Side-chain requirements for a nanobody against an Algoriphagus NlpE-like protein

The site on this NlpE-like protein from Algoriphagus posed a problem of mixed chemistry. Much of it was loop, with acidic side chains and backbone polar groups lying among prolines, cysteines and aromatic rings. A binder had to cover the nonpolar surfaces without depriving the polar groups beside them of hydrogen bonds.

The target sequence, possibly one domain of the protein, was: MKNSLLIAVIAVIFFSCEKIDEPEILGTYTYIPEGCDPEANPEFGCASTLTLSPDGVADILPSGDIIFRTTFKIRGEKIIVAKADEVIDQFVFRYIDNSTLKNERDGGLWVK

The starting design, a nanobody of 112 residues, was: EVQLVESGGGLVQAGGSLRLSCVASGITSSFRFAAWYRQPPGNERDWVATIFGDTTKYADSVKGRFTVSRDNAKNTLYLQMNSLEPEDTATYYCWDQFTGIWGQGTLVTVSS

Computed backbone of the complex, before any changes:
């Protein structure tokens, strides 16, 4: 009886502390930088995408048509996308809401 | 390590011209999607111009006066600035979407 109540209190505290719920942030986020007009040059993709998948999997398309697979981790209010390639450094996103991430390097909003 | 280095800034009279350069080092194919931004003293960073593929786009405030271009053989992005006005005074930054990297900036001061 007493141990069951203590477990319930711990569970409530844990639930109250989490800002980012991983299942809620899964999906594909798109960033369209200023000056990007996909219809002006349809053969060159100027939009960036980040796809967050289960088990910490991340796919990032910085531009064009080359997608890099890496991982992501949640650290407080940040989503950290690990370095994917020698020229694709780590991405650090600030969680805004379940459909919006802000790239900390340039302030770009990546929207689901 | 990938770096972007801006140069060509300085003091210029209103109505004058300057050409800024941004050289990428440590990468092989920079500026597939690249942009110039500027930060006026005490203000936020503003978009100026973007180049991707053969397409160029400009902020309304610089359209017809500024021209963005690149030389892929030299890994260099250019901003030709004509008919400069005092409100063009800012630190100018280049940005490469593929790496997400900013340069350190070059100061342009336009005197009346």
């Amino acid at each position: 009886m007493k141990n069951s109540l203590l477990i319930a209190v711990i569970a409530v505290i844990f639930f109250s502390c989490e800002k980012i719920d991983e299942p809620e942030i899964l999906g594909t986020y798109t960033y369209i930088p200023e000056g990007c007009d996909p219809e002006a040059n349809p053969e060159f993709g100027c939009a960036s995408t980040l796809t967050l998948s289960p088990d910490g999997v991340a796919d990032i398309l910085p531009s064009g048509d080359i997608i890099f697979r890496t991982t992501f981790k949640i650290r407080g209010e940040k989503i950290i996308v690990a370095k994917a390639d020698e020229v694709i450094d780590q991405f650090v996103f600030r969680y805004i809401d379940n459909s919006t991430l802000k790239n900390e390097r340039d302030g770009g909003l990546w929207v689901k | 390590e990938v770096q972007l280095v801006e140069s060509g800034g300085g003091l210029v009279q209103a109505g004058g011209s300057l050409r800024l350069s941004c050289v990428a080092s440590g990468i092989t194919s920079s500026f597939r999607f690249a942009a110039w931004y500027r930060q006026p003293p005490g203000n936020e960073r503003d978009w100026v111009a973007t180049i991707f593929g053969d397409t160029t786009k400009y902020a309304d405030s610089v359209k017809g006066r500024f021209t963005v271009s690149r030389d892929n053989a030299k890994n260099t992005l250019y901003l030709q600035m004509n008919s400069l006005e005092p409100e063009d005074t800012a630190t100018y930054y280049c940005w490469d979407q593929f790496t997400g990297i900013w340069g350190q900036g070059t100061l342009v001061t336009v005197s009346s």

All structures and outcomes were computed, and the judgements of binding rest on predicted interface quality with no experiment behind them. Residues are numbered sequentially along each chain, not by an antibody scheme. Each step was compared with the template, the best design up to that point.

The first step, F33→I in CDR1, was predicted to be deleterious. The binder's F33 had rested against target P33, C36, F44 and C46, whereas the isoleucine variant could not be placed reliably on the target. A branched aliphatic group probably covered this loop surface less well than a flat ring.

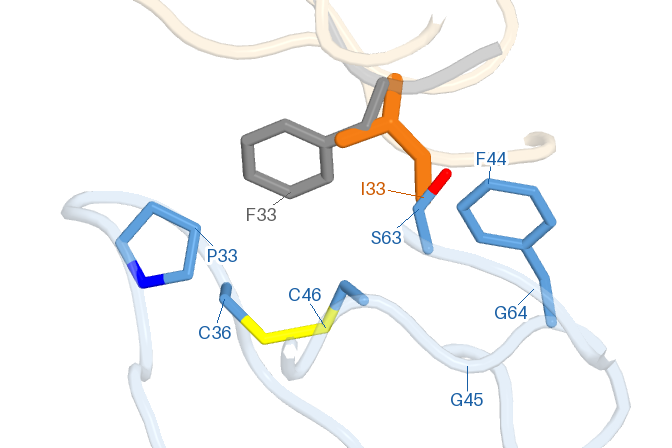
F33→I overlaid on the earlier pose near target P33, C36, F44 and C46, with the old side chain gray, the new one orange and target residues blue. In every panel, a dashed line is a polar contact in that particular model; only those that persist from model to model count as bonds in the text.

R32→W in CDR1, together with G53→Y in CDR2, underperformed in silico. The binder's R32 had leaned on target F44, and G53 had only grazed target N41 and F44. The variant gave no dependable model of the complex. Two new rings may have crowded this loop, although their effects could not be separated.

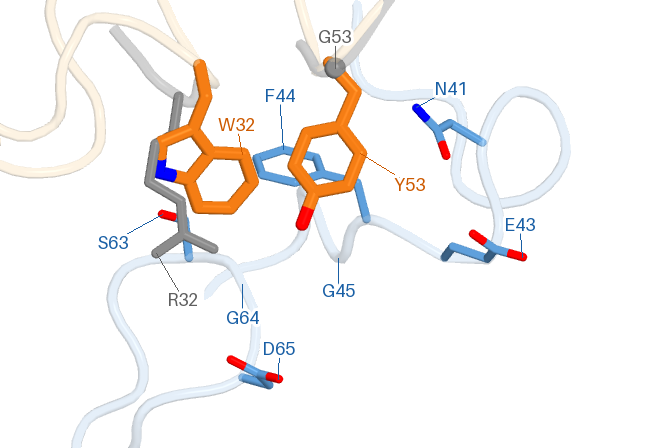
R32→W and G53→Y overlaid on the earlier pose near target N41, F44 and S63.

The CDR2 replacement F52→M was expected to reduce affinity. The binder's phenylalanine had spanned target C36, D37, N41, F44 and C46, and with methionine the binding mode became uncertain. In this template, a flexible nonpolar chain apparently could not stand in for the rigid ring.

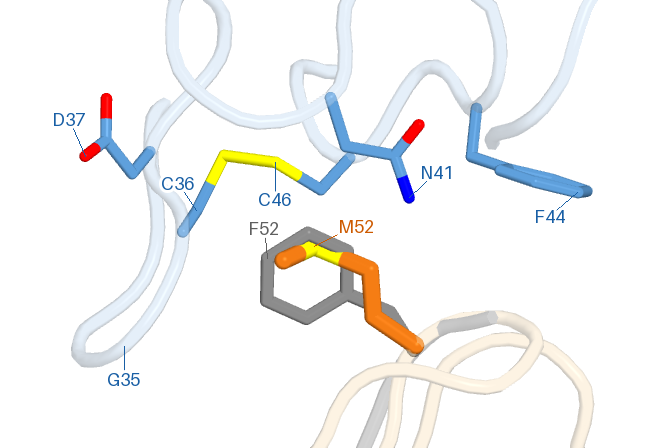
F52→M beside target C36, D37, N41, F44 and C46.

In CDR3, Q97→I was expected to hurt. The binder's glutamine had lain against target S63 and formed hydrogen bonds with target S48 and the backbone of C46 and P62. No trustworthy pose emerged for the variant. An isoleucine side chain can neither donate nor accept hydrogen bonds, so it probably left these polar groups unsatisfied.

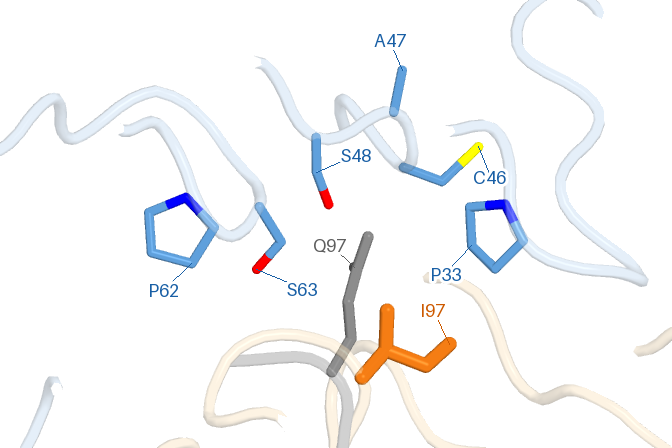
Q97→I overlaid on the earlier pose among target C46, S48, P62 and S63.

The next step combined F98→I and T99→E in CDR3, and the pair was predicted to be deleterious. The binder's F98 had occupied a hydrophobic patch formed by target P62, F68, V87 and I88, while T99 had brushed target V87 and R105. The variant's placement was unresolved. Reduced nonpolar coverage, the added charge or both could have been responsible.

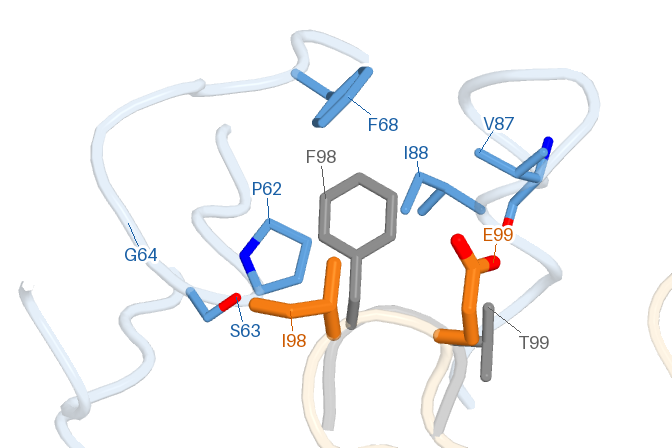
F98→I and T99→E overlaid on the earlier pose near target P62, F68, V87 and I88.

F98→Y, made alone, underperformed in silico. Tyrosine preserved the ring that had met target P62, F68, V87 and I88, yet the complex could no longer be modelled with confidence. Its hydroxyl may have lacked room or a partner among these nonpolar residues. Together with the preceding step, this suggested a preference for an unsubstituted phenyl ring.

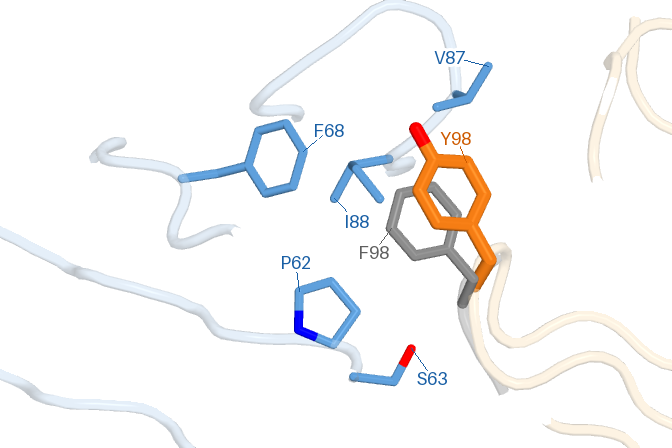
F98→Y overlaid on the earlier pose near target P62, F68, V87 and I88.

The single replacement T99→D was expected to reduce affinity. Although the binder's threonine had made only glancing contact with target V87 and R105, the aspartate variant had no well-defined pose. An acid might have paired with the arginine, but neither acid tried here gave any sign of doing so. The cost of removing water from a carboxylate beside the valine was one possible explanation.

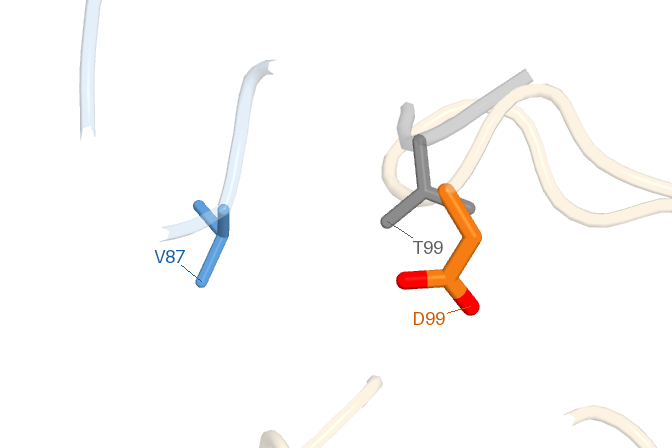
T99→D overlaid on the earlier pose beside target V87.

Back in CDR2, F52→I was expected to hurt. The ring's contacts, running from target C36 and D37 to F44 and C46, gave way to an interface too uncertain to describe. As with methionine, hydrophobicity alone appeared insufficient to replace phenylalanine in this template.

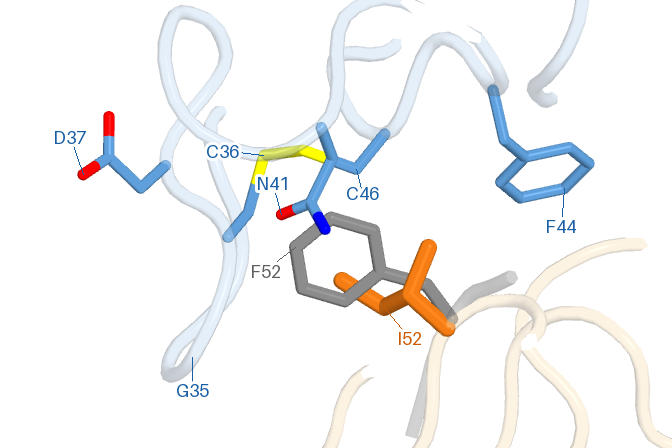
F52→I beside target C36, D37, N41, F44 and C46.

F52→R at the same position was predicted to be deleterious. Arginine could in principle have paired with target D37, which the ring had touched, but no reliable complex was obtained. That acid already formed a salt bridge with the binder's K57, and a long charged chain may have suited the neighbouring cysteines and phenylalanine of the target poorly.

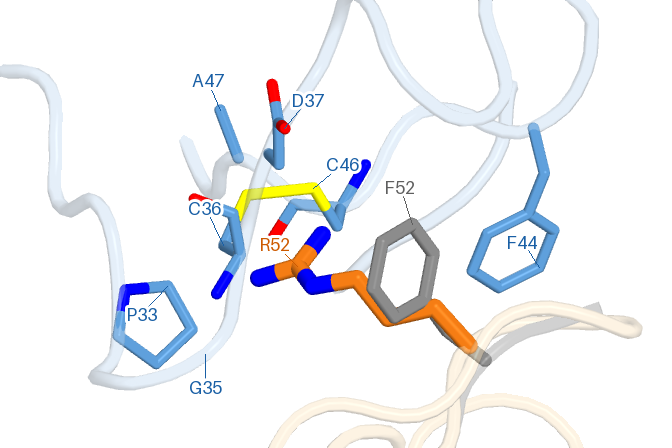
F52→R overlaid on the earlier pose near target C36, D37, F44 and C46.

The CDR1 replacement F31→G outperformed the template in silico and was carried forward. The binder's F31 had made no consistent contact, and the glycine only skimmed target F44. The differences lay elsewhere. The binder's F33 gained contact with target G35, and the backbone of its F52 formed a hydrogen bond with target N41. Meanwhile, R32 drew away from target F44, and F52 from target C36 and F44. Glycine may have let the binder's loops settle differently, but this exchange of contacts did not clearly explain the gain.

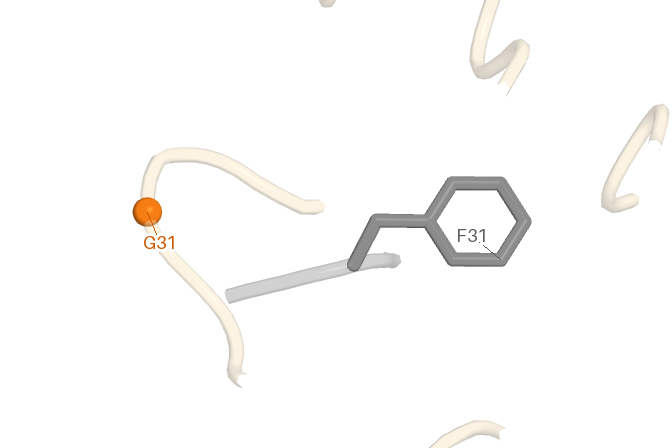
F31→G with the old binder overlaid on the new pose and no target residue near enough to draw.

On this template, G100→W in CDR3 was expected to enhance affinity greatly, and it too was retained. The binder's glycine had scarcely reached target R105. Tryptophan nestled against target Y31, S48, P62, F91 and W110, formed a hydrogen bond with D106, and made a backbone hydrogen bond with R105. The indole seemed to fill an aromatic pocket that glycine had left vacant, combining a broad nonpolar face with an NH group suited to an acidic neighbour.

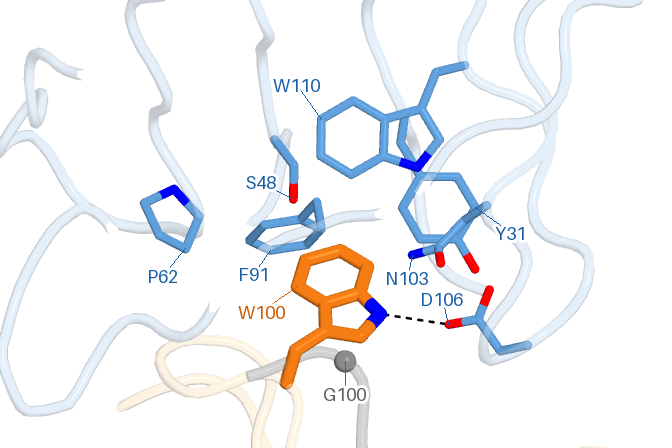
G100→W among target Y31, S48, P62, F91, D106 and W110.

F33→Y in CDR1 and F52→T in CDR2 were then introduced together, and the pair was predicted to be beneficial. The binder's Y33 kept the ring contacts with target P33, C36 and C46, lost that with G35, and added a hydrogen bond to the backbone of E34. T52 only grazed target N41, F44 and C46, giving up the closer packing of F52 and its backbone hydrogen bond to N41. Both replacements entered the template, and neither could be credited alone. The ring at position 52 was evidently dispensable in this setting, perhaps because Y33 and W100 now secured the interface.

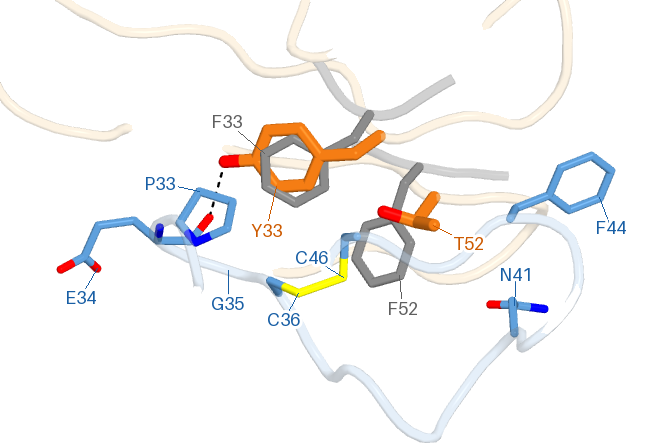
F33→Y and F52→T beside target P33, E34, C36, N41, F44 and C46.

Within CDR1, the combination of I27→L and R32→K was expected to hurt. The binder's L27 reached target V87, where I27 had no stable contact in this template, but K32 lost the contact that R32 now made with target S63. The neighbouring Y33 also lost its packing with target P33 and C36 and its hydrogen bond to the E34 backbone. These chemically conservative replacements thus appeared to disturb the adjacent ring, though either could have been the cause.

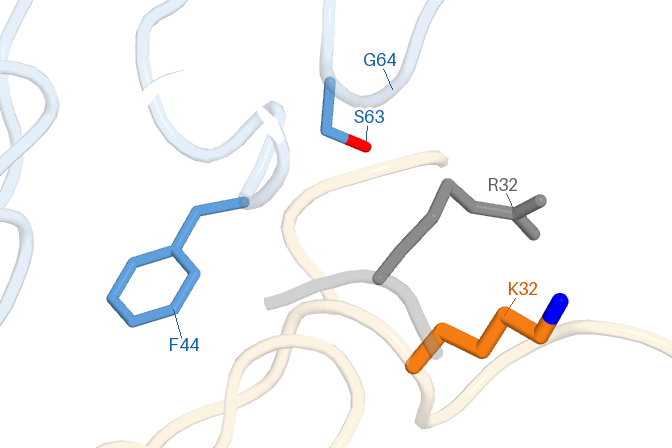
R32→K near target F44, S63 and G64.

R32→F, made alone, was predicted to be strongly deleterious. The binder's arginine had lain against target S63, and the phenylalanine variant yielded no credible pose. Every variant lacking this arginine had now underperformed in silico. Its reach and guanidinium group may have suited this partly polar edge, although its modest contact did not explain so large a loss.

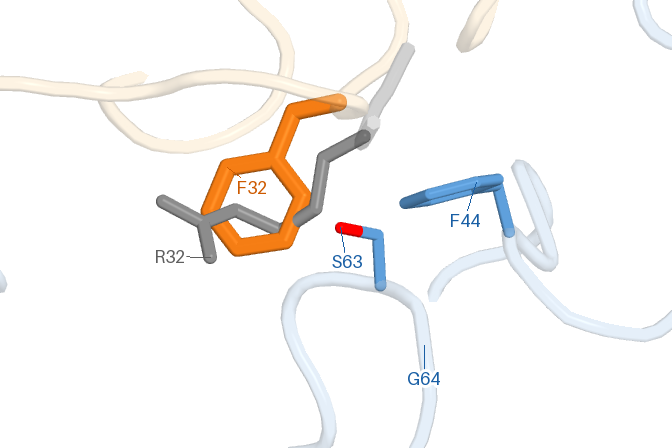
R32→F near target F44, S63 and G64.

W100→L in CDR3 was expected to reduce affinity sharply. The binder's tryptophan had joined packing against target Y31, P62, F91 and W110 to a hydrogen bond with D106, and with leucine the complex could not be positioned with any certainty. Leucine is smaller and has no side-chain donor, so the result supported the inference that the pocket called for more than hydrophobicity.

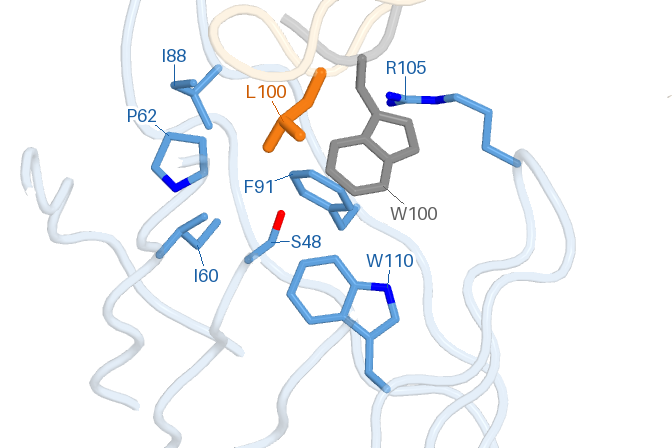
W100→L near target S48, P62, F91, R105 and W110.

The reversion G31→F in CDR1 was predicted to be neutral, and the template kept its glycine. The light touch on target F44 disappeared, and the restored ring found no lasting partner. The binder's Y33 shifted from target P33, C36 and the E34 backbone to F44 and G45, forming a hydrogen bond with the F44 backbone. The two arrangements may have compensated for each other, and the earlier advantage of glycine appeared to depend on the surrounding sequence.

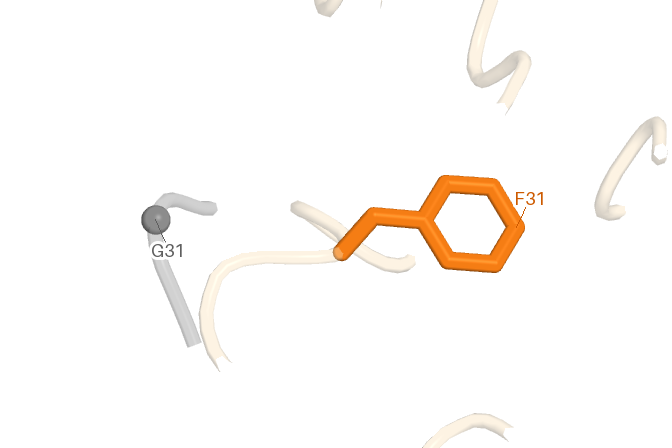
G31→F with the old binder overlaid on the new pose and no target residue near enough to draw.

The best design overall carried F31→G, F33→Y, F52→T and G100→W. It far outperformed the starting design in silico, and its interface was predicted with confidence.

Its sequence was: EVQLVESGGGLVQAGGSLRLSCVASGITSSGRYAAWYRQPPGNERDWVATITGDTTKYADSVKGRFTVSRDNAKNTLYLQMNSLEPEDTATYYCWDQFTWIWGQGTLVTVSS

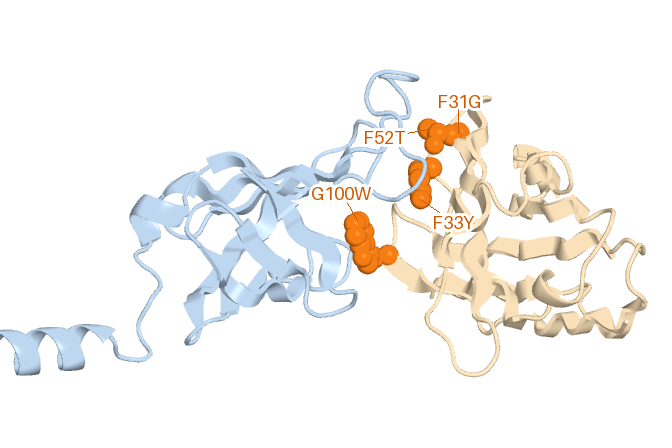
The final complex, with the target pale blue, the binder pale orange and side chains that differ from the start shown as orange spheres.

The predictions favored an interface carried chiefly by CDR3. They called for tryptophan at binder position 100, filling the pocket at target Y31, F91 and W110 and bonding to D106. Glutamine at 97 supplied hydrogen bonds to target S48 and the nearby backbone, and phenylalanine at 98 covered target F68 and I88. In CDR1 they favored arginine at 32 and an aromatic ring at 33 against target P33, C36 and C46. The binder's W47 and T50 also held target E34 and G35, but were never varied.

The models disfavored aliphatic replacements at binder positions 33, 97 and 100, tyrosine at 98, an acid at 99 and a ring at 32. Position 52 appeared to depend on context: methionine, isoleucine and arginine were expected to hurt in the starting design, whereas threonine was accommodated alongside Y33 and W100. Overall, the predictions favored aromatic rings seated on the target's nonpolar patches, with hydrogen-bonding groups only where the target offered a partner.